Substitutions in an antibody Fv against peptide deformylase

The target is peptide deformylase, the enzyme that removes the formyl group from the N-terminus of newly made proteins. Its sequence, which may cover just one domain, is: MIKTLIPCYDALLHTKVQKCSYNLDRSKISYRLHENMYHYNGIGLSANQIGINERVFVMISDLDTQETITCFNPKILKYSKDTVVMEEGCLSYPDVYLDVSRPESVVVKYEDEGKKVHKVKLEGLAARVFQHEYDHMEGIDFSQRANVAINTSKELTLN

The binder is an antibody Fv, and its starting sequences are: VH: EVQLVESGGGLVQPGRSLRLSCAASGFTFSSPEDHWARQVPGKGLEWVSGIDISINLEEYADSVKGRFAMSRDNAKNSLYLEMNSLRTEDTALYYCAKTIYEDESDDDLTMSVWGQGTTVTVSS VL: DIQMTQSPSSLSASVGDRVTITCRASQSIKDQLSWYQQKPGKAPKLLINSASNLQSGVPPWFSGSGSGTDFTLTISSLQPEDFATYYCQQGLRSDWTFGQGTKVEIK

Computed backbone of the complex, before any changes:
């Protein structure tokens, strides 16, 4: 079922999301996140963006294969020293694109649908998308991460 | 009870090499994350290097990068620090340390178990 | 690079005193702050991880608090065995970093 995106001013998008409910049907929420991510043409989508107060997001992990991961109870364990600037957008902020400086790579932890824990080093676009979606779990939007420079580019965005 | 024992310290001339070893005992060497730290007598603690074999990660402090190499041998429950091109400022008590998770959900960025250290002295 | 600044560098206190040690990170490290105790001639011992999580076997008069950039270690009633040097440490940002240490001495 396709959900309406929550308005950018809604408190759900600006409050830290707590750990997933013990009895959460993970297969069902993962399916819901996938169908909404594809519907909105995103490369990531956090559950709170579609009105679900659970600590989970979906993302494309490899653009070439279109492989996805659904990350329950995500954590960032380590940020790289070096940063890179990339243009980001957010489905909750239509037509807003900002240049955002973020660490180039991250070491992360997340649970899968079966509650198995994964520890992974992410680089490049995967690192960028994970950090963007992780910020949604922390109640942080990409404008809080952006440098002041206003970029006139109207290009592809991250969710 | 996990115990870590360092060895291989000693007196060495500048420009030479030394290999430190750290033997783990008490249970399997299953935790993937290990560190070296050092302390000049009367001074504070300094992180030297870390390894996480589960994600093929090796990291080094800028002061030792390119000169030191860290490795781990799971079959021997041992951790190693190869120290090359040693300088007088590398003189310190060297500790190995291990991140031990109490359960699988732990995300500790800490050194929970430490050895007692081995002394490295670099002087003419 | 992250800088970890402890305050004070040293202090003198009596048994039973309440002792407060602060640690400030130059960037946010969220709650990813650890505290260590080191006695002369001994290896460091982990007391607290994740800012406030007391390790098994650590006396209940130790506590930690804070998040972001400002953190506090509190010893609510100093015991004779608590005279030591205390270090904060972060590992969230690149290059794991210790504070310079706080020496707690008997008055």
């Amino acid at each position: 079922m396709i959900k309406t995106l929550i308005p950018c001013y809604d408190a759900l998008l600006h409050t830290k999301v707590q750990k997933c409910s013990y009895n959460l049907d993970r297969s069902k929420i993962s399916y819901r996140l996938h169908e909404n991510m594809y519907h909105y043409n995103g490369i990531g989508l956090s559950a709170n963006q579609i009105g679900i107060n659970e600590r989970v997001f979906v993302m494309i992990s490899d653009l070439d294969t279109q492989e996805t991961i659904t990350c329950f109870n995500p954590k960032i364990l380590k940020y790289s020293k070096d940063t890179v600037v990339m243009e980001e957008g957010c489905l909750s902020y239509p037509d807003v694109y900002l240049d955002v400086s973020r660490p180039e790579s991250v070491v992360v932890k997340y649970e899968d649908e079966g509650k198995k824990v994964h520890k992974v080093k992410l680089e490049g676009l995967a690192a960028r998308v994970f950090q963007h979606e992780y910020d949604h779990m922390e109640g942080i939007d990409f404008s809080q991460r952006a440098n002041v420079a206003i970029n006139t580019s109207k290009e592809l965005t991250l969710n | 009870e996990v115990q870590l024992v360092e060895s291989g310290g000693g007196l060495v001339q500048p420009g030479r090499s030394l290999r430190l070893s750290c033997a783990a005992s008490g249970f399997t060497f299953s935790s993937p994350e290990d560190h070296w730290a050092r302390q000049v007598p009367g001074k504070g603690l300094e992180w030297v290097s870390g390894i996480d074999i589960s994600i093929n990660l090796e990291e080094y402090a800028d002061s030792v990068k390119g000169r030191f190499a860290m490795s781990r041998d799971n079959a021997k429950n041992s951790l190693y620090l190869e120290m090359n091109s040693l300088r007088t400022e590398d003189t310190a008590l060297y500790y190995c340390a291990k991140t031990i998770y109490e359960d699988e959900s732990d995300d500790d960025l800490t050194m929970s178990v430490w050895g007692q250290g081995t002394t490295v002295t670099v002087s003419s | 690079d992250i800088q970890m600044t402890q305050s004070p560098s040293s202090l003198s206190a009596s048994v039973g005193d309440r002792v407060t040690i602060t640690c400030r990170a130059s960037q946010s490290i969220k709650d990813q702050l650890s505290w260590y105790q080191q006695k002369p001639g001994k290896a460091p011992k982990l007391l607290i991880n994740s800012a406030s999580n007391l390790q098994s076997g650590v006396p209940p008069w130790f506590s930690g608090s804070g998040s972001g950039t400002d953190f506090t270690l509190t010893i609510s009633s100093l015991q004779p065995e608590d005279f030591a040097t205390y270090y904060c440490q972060q590992g969230l940002r690149s290059d794991w970093t210790f504070g310079q240490g706080t020496k707690v001495e008997i008055k």

The site is a lysine-rich surface built mainly of strands: Lys75 to Tyr79, Val107 and Lys109, and Lys119 to Lys121. A loop carrying Lys81 and a helix carrying Tyr134 lie alongside. Binder residues are always marked heavy or light, and unmarked residues are the target's. Numbering is sequential along each chain and follows no antibody scheme.

All structures and binding outcomes here are computed, not measured. Each trial is compared with the template, the best design up to that point.

1. Heavy isoleucine 55 goes to aspartate, light leucine 92 to glutamate and light arginine 93 to tryptophan. Heavy Ile55, in CDR-H2, rests against Val107, Lys119 and Val120. The light pair, in CDR-L3, lies against Tyr79, with light Leu92 also hydrogen bonding to it backbone to backbone. In simulations of the complex, the variant is predicted to bind far less favorably than the template. No reliable pose emerges. A charge against the valines is a plausible cost, but the substitutions cannot be separated.

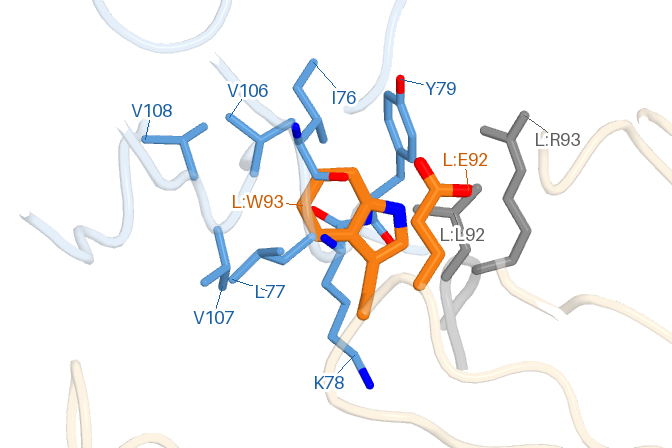
Light arginine 93 to tryptophan and leucine 92 to glutamate, overlaid on the template's pose near Ile76 to Tyr79, with old side chains gray, new ones orange and target residues blue. Throughout, dashed lines are the polar contacts of just the one model drawn; some don't hold up in repeat predictions, and the text doesn't count them.

2. Heavy leucine 109 goes to valine, light leucine 92 to phenylalanine and light arginine 93 to lysine. Heavy Leu109, in CDR-H3, only grazes Leu77, while the light pair holds Tyr79. According to the structural model, these substitutions greatly decrease predicted binding. Heavy Val109 meets Lys78 and light Phe92 keeps its predecessor's contacts, but light Lys93 hardly reaches Tyr79. Light Ser94 loses its backbone bond to Tyr79, and heavy-chain packing on Val120 and Lys78 slips. Lysine may preserve the charge without replacing arginine's flat guanidinium surface.

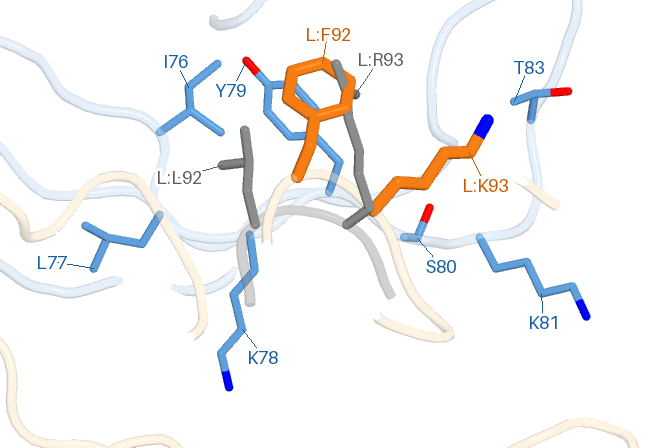
Light leucine 92 to phenylalanine and arginine 93 to lysine, beside Ile76 to Lys81.

3. Heavy serine 105 goes to aspartate, heavy leucine 109 to isoleucine and light leucine 92 to valine. The heavy residues brush Lys75 and Leu77 respectively, and light Leu92 pairs with Tyr79. Predicted binding holds at about the template's level, and the template stays. Heavy Asp105 finds no lasting partner, and heavy Ile109 leans on Lys78 as heavy Glu59 stops doing so. Light Val92 keeps its packing and backbone bond at Tyr79, so leucine itself seems dispensable there.

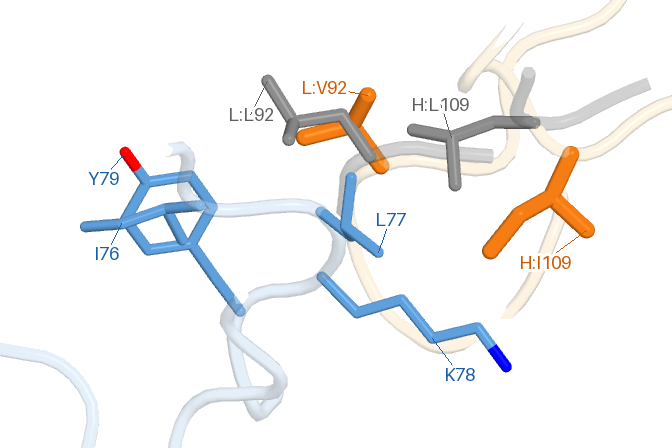
Light leucine 92 to valine and heavy leucine 109 to isoleucine, beside Ile76 to Tyr79.

4. Heavy aspartate 52 goes to leucine, heavy leucine 57 to tyrosine, heavy aspartate 107 to threonine and light aspartate 95 to threonine. The aspartates form salt bridges with Lys119, Lys75 and Lys81 respectively. Heavy Asp107 also lies against Leu77, and heavy Leu57 against Lys121. Against the target, the variant is predicted to perform far worse than the template. The model cannot place it with confidence. Removing so much negative charge opposite a basic surface is a likely cause.

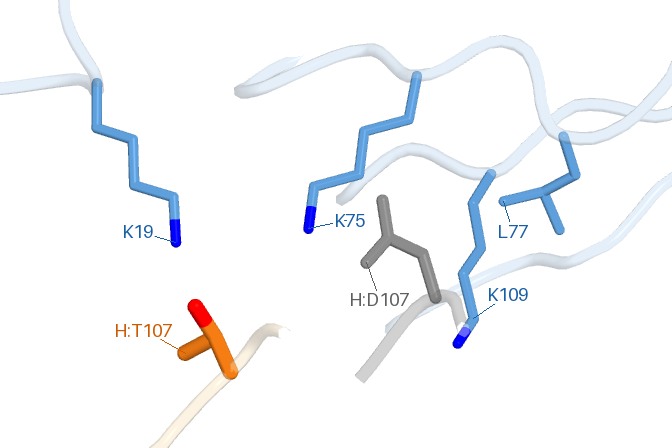
Heavy aspartate 107 to threonine, overlaid on the template's pose near Lys75, Leu77 and Lys109.

5. Heavy glutamate 59 goes to isoleucine, heavy aspartate 106 to asparagine and light aspartate 95 to proline. Heavy Glu59 bridges to Lys78 and light Asp95 to Lys81, while heavy Asp106 skims Lys109. In simulations, the variant is expected to bind about as favorably as the template, which is retained. The pose differs, however: heavy Ile59 sits on Val117, light Pro95 brushes Lys116 and heavy Asn106 makes no stable contact. The tie therefore does not show that the lost salt bridges are unimportant in the original pose.

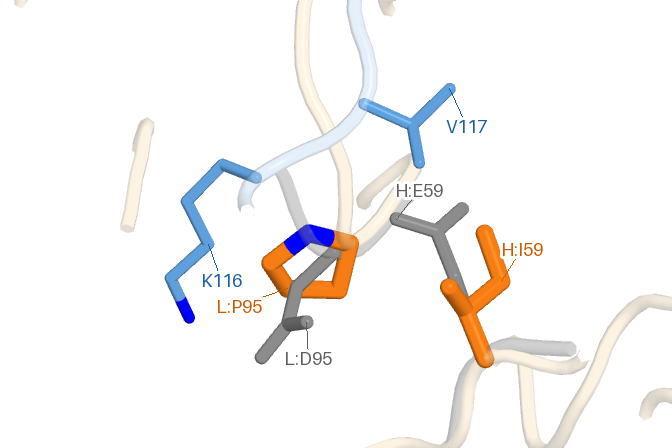
Heavy glutamate 59 to isoleucine and light aspartate 95 to proline near Lys116 and Val117, with the template overlaid on the new pose.

6. Heavy glutamate 33 and aspartate 52 both go to glutamine, heavy isoleucine 55 to tyrosine and heavy aspartate 106 to glutamate. The first two form salt bridges with Lys119, heavy Ile55 covers Val107 and Val120, and heavy Asp106 is at the fringe of Lys109. According to the structural model, the set sharply decreases expected binding. There is no trustworthy pose to inspect. Lys119 loses its charged partners just as a large ring arrives beside it, and either could be responsible.

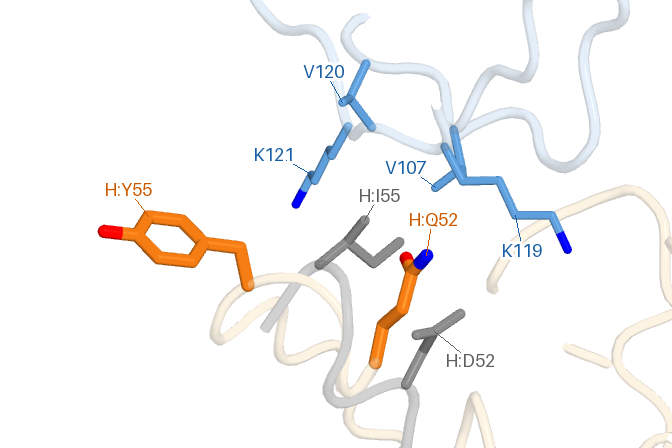
Heavy isoleucine 55 to tyrosine and aspartate 52 to glutamine, near Val107 and Lys119 to Lys121.

7. Heavy tyrosine 101 goes to valine, heavy aspartate 107 to serine and light leucine 92 to valine. Heavy Tyr101 hydrogen bonds to Lys119, heavy Asp107 engages Lys75 and Leu77, and light Leu92 holds Tyr79. Computed binding is about level, so the template stands. Light Val92 again keeps Tyr79, but the new heavy residues touch little. Instead, heavy Asp106 bridges to Lys75, while heavy Asp108 bridges to Lys109 and rests on Leu77. Neighboring acids in CDR-H3 apparently compensate for the missing one.

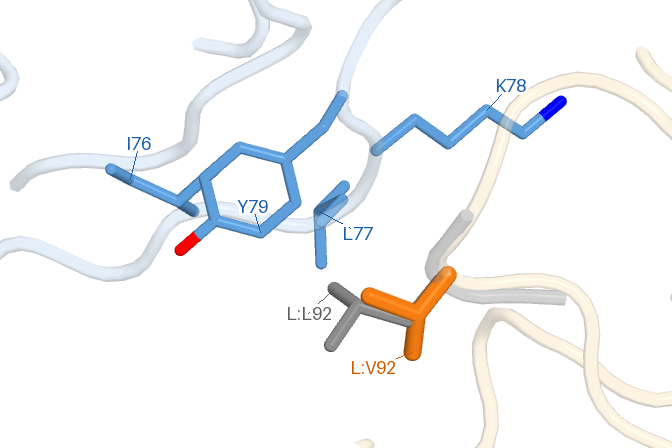
Light leucine 92 to valine, beside Ile76 to Tyr79.

8. Heavy aspartate 52, heavy tyrosine 101 and light aspartate 95 all go to glutamate, and light leucine 92 goes to tyrosine. The heavy residues engage Lys119, light Asp95 bridges to Lys81 and light Leu92 pairs with Tyr79. The variant is predicted to perform far worse than the template. With no dependable pose, the cause is uncertain, though adding negative charge is evidently not enough. As in trial 2, an aromatic ring at light 92 accompanies a large drop.

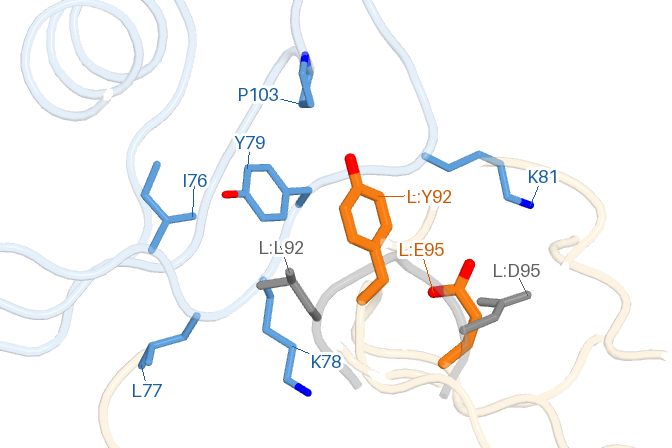
Light leucine 92 to tyrosine and aspartate 95 to glutamate, near Ile76 to Tyr79 and Lys81.

9. Heavy serine 54 goes to arginine, heavy glutamate 104 to tryptophan and light serine 94 to valine. Heavy Ser54 just reaches Lys119, and heavy Glu104 has no regular partner. Light Ser94 bonds to the Tyr79 backbone and lies against Lys81. In simulations, the variant is predicted to bind much less favorably than the template. It settles into no convincing pose. Arginine beside Lys119 may be repelled, although the lost acid or the lost hydroxyl could also matter.

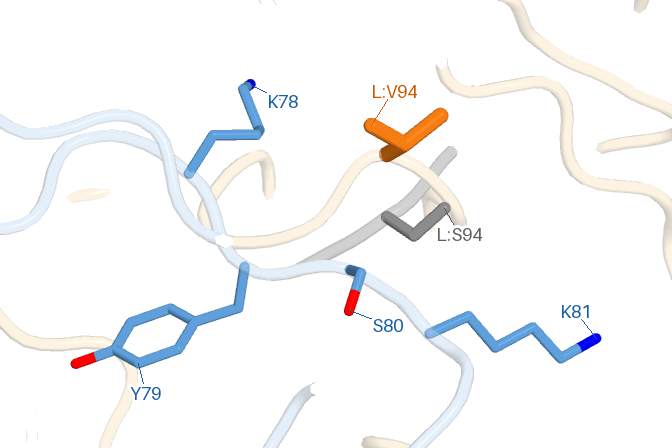
Light serine 94 to valine, beside Lys78 to Lys81.

10. Heavy leucine 109 goes to valine, light leucine 92 to proline and light arginine 93 to glutamine. Heavy Leu109 is at the edge of Leu77, and both light residues contact Tyr79. According to the structural model, these substitutions strongly decrease predicted binding. Heavy Val109 has no persistent contact, while light Gln93 stays on Tyr79. Light Pro92 engages Leu77 and Lys78 instead, and neither it nor light Ser94 pairs with the Tyr79 backbone. Proline has no amide hydrogen and restricts the main chain, so it probably disrupts this pairing.

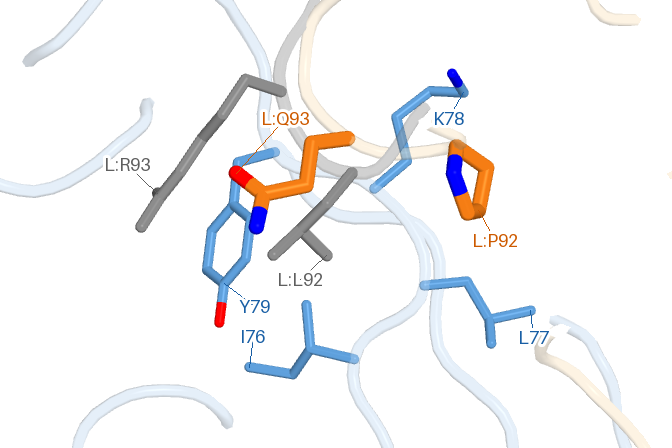
Light leucine 92 to proline and arginine 93 to glutamine, beside Ile76 to Tyr79.

11. Light lysine 30 goes to arginine, light glycine 91 to tyrosine and light tryptophan 96 to tyrosine. All have only glancing contacts: light Lys30, in CDR-L1, with Tyr79 and Tyr134, light Gly91 with Leu77 and Lys78, and light Trp96 with Lys78. Predicted binding improves, and this variant becomes the template. Light Arg30 hydrogen bonds to Tyr134 and the Ile76 backbone, and light Tyr96 lies along Lys78 and hydrogen bonds to it. Light Tyr91 remains marginal. CDR-H3 gains contact with Lys109, though some heavy-chain packing elsewhere is lost. The new polar contacts probably contribute, but no substitution is tested alone.

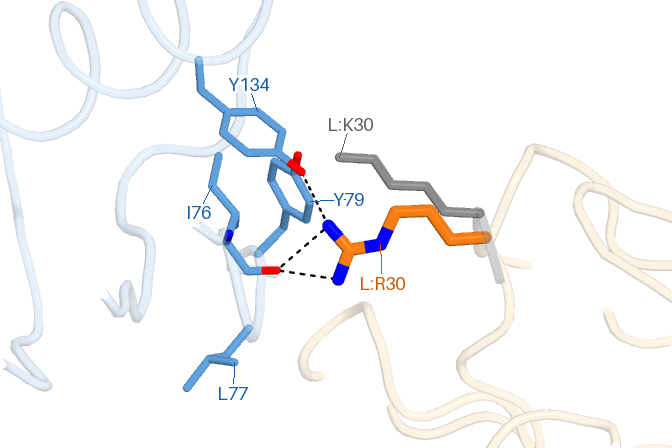
Light lysine 30 to arginine, near Ile76, Leu77, Tyr79 and Tyr134.

12. Heavy aspartate 52 goes to asparagine, heavy serine 105 to tyrosine, light leucine 92 to aspartate and light aspartate 95 to glutamate. Heavy Asp52 bridges to Lys119, heavy Ser105 makes a backbone hydrogen bond with Lys109, light Leu92 holds Tyr79, and light Asp95 now scarcely reaches Lys81. The variant is predicted to perform better than the template and replaces it. Light Glu95 restores the Lys81 salt bridge, plausibly through its extra length, and light Asp92 keeps Tyr79. Heavy Tyr105 retains the Lys109 bond and adds packing on Val117. Heavy Asn52 lets go of Lys119, which forms backbone hydrogen bonds with heavy Glu104 and Asp106 instead. Light Ser94 loses its bonds to Tyr79 and Lys81, so the gain comes despite some losses.

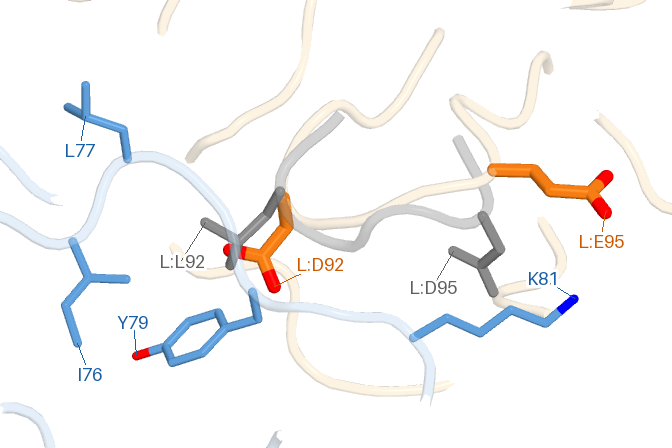
Light leucine 92 to aspartate and aspartate 95 to glutamate, near Ile76, Leu77, Tyr79 and Lys81.

13. Heavy serine 54 goes to glutamate, heavy isoleucine 55 to valine and light serine 94 to threonine. Heavy Ser54 has no stable contact, heavy Ile55 rests on Val107 and Val120, and light Ser94 brushes Lys78, Tyr79 and Lys81. In simulations, the variant is predicted to bind more favorably than the template, and all three substitutions are carried forward. Heavy Glu54 forms a salt bridge with Lys119, heavy Val55 adds Lys121 to its packing, and light Thr94 recovers the backbone bond to Tyr79. These apparently outweigh the hydrogen bonds lost by heavy Glu104 and light Tyr96. The result fits trial 9, suggesting that heavy 54 prefers an acid to a base.

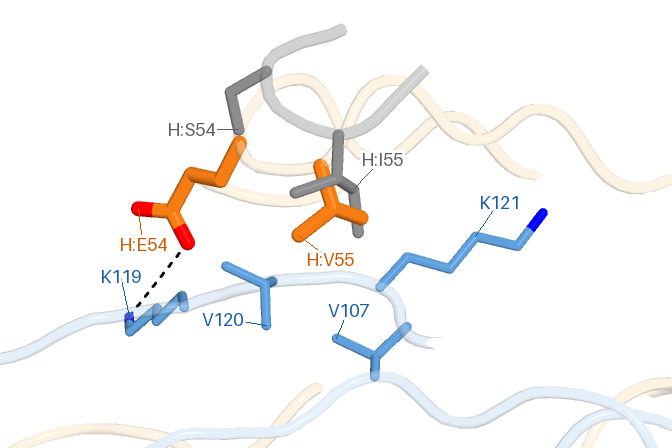
Heavy isoleucine 55 to valine and serine 54 to glutamate, near Val107 and Lys119 to Lys121.

14. Heavy tyrosine 101 goes to aspartate, heavy aspartate 107 to threonine and heavy leucine 109 to tryptophan. Heavy Tyr101 now only skims Lys119. Heavy Asp107 bridges to Lys75 and Lys109 and lies against Leu77, while heavy Leu109 covers Leu77 and Lys78. According to the structural model, the set greatly decreases expected binding. Heavy Asp101 stays marginal, heavy Thr107 loses hold of the target and heavy Trp109 keeps only Lys78. Light Thr94 also drops its Tyr79 bond. Unlike in trial 7, no neighboring acid takes over the lysines, which may explain the difference.

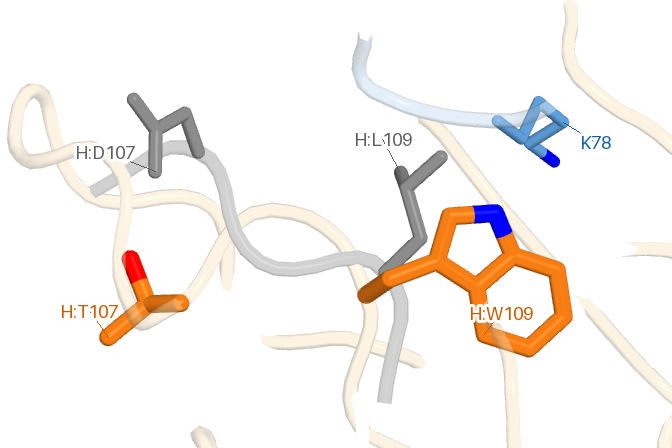
Heavy aspartate 107 to threonine and leucine 109 to tryptophan near Lys78, with the template overlaid on the new pose.

15. Heavy valine 55 goes back to isoleucine, heavy leucine 109 to isoleucine and light arginine 93 to histidine. Heavy Val55 contacts Val107, Val120 and Lys121, heavy Leu109 covers Leu77 and Lys78, and light Arg93 lies on Tyr79. Predicted binding worsens, and the template stays. Light His93 keeps Tyr79 and light Tyr96 regains its hydrogen bond to Lys78, but heavy Ile55 misses Lys121 and heavy Ile109 makes no lasting contact. Lost packing is the likely cost. Isoleucine at heavy 109 is tolerated in trial 3, perhaps because leucine contributes little in that earlier template.

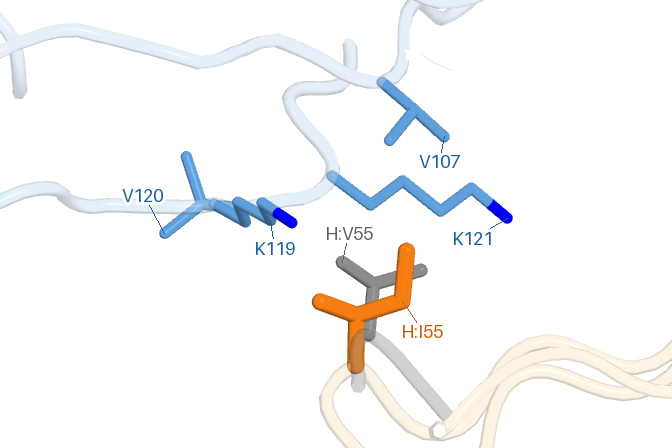
Heavy valine 55 to isoleucine, near Val107 and Lys119 to Lys121.

The best design is that of trial 13, which also carries the substitutions of trials 11 and 12. It has a confidently modelled interface and is predicted to bind far better than the start. Its sequences are: VH: EVQLVESGGGLVQPGRSLRLSCAASGFTFSSPEDHWARQVPGKGLEWVSGINIEVNLEEYADSVKGRFAMSRDNAKNSLYLEMNSLRTEDTALYYCAKTIYEDEYDDDLTMSVWGQGTTVTVSS VL: DIQMTQSPSSLSASVGDRVTITCRASQSIRDQLSWYQQKPGKAPKLLINSASNLQSGVPPWFSGSGSGTDFTLTISSLQPEDFATYYCQQYDRTEYTFGQGTKVEIK

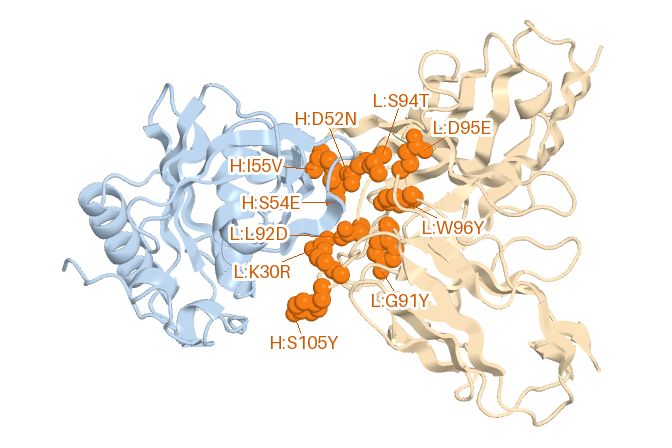
The whole final complex, with the target pale blue, the binder pale orange and side chains that differ from the start as orange spheres.

The predictions favor a binder that meets this target's lysines with well-placed acids. In the final model, heavy Glu33 and Glu59 pair with Lys78, heavy Glu54 with Lys119, and heavy Asp107 with Lys75 and Lys109. Lys81 is met by light Glu95 and the framework residues heavy Asp62 and light Asp1.

They also favor backbone pairing between CDR-L3 and Tyr79, with a compact residue such as aspartate or valine at light 92 and threonine or serine at light 94. Arginines at light 30 and 93 lie against Tyr79, the former also bonding to the Ile76 backbone, and tyrosine at light 96 lies along Lys78. Modest aliphatic side chains suit the remaining packing: heavy Val55 on Val107, Val120 and Lys121, heavy Leu57 on Lys121, and heavy Leu109 on Leu77 and Lys78.

The predictions disfavor proline or aromatic rings at light 92, replacing light Arg93, charge or bulk at heavy 55, a base at heavy 54, and removing acids where no neighbor can compensate. Because every trial combines substitutions, each of these preferences is an inference.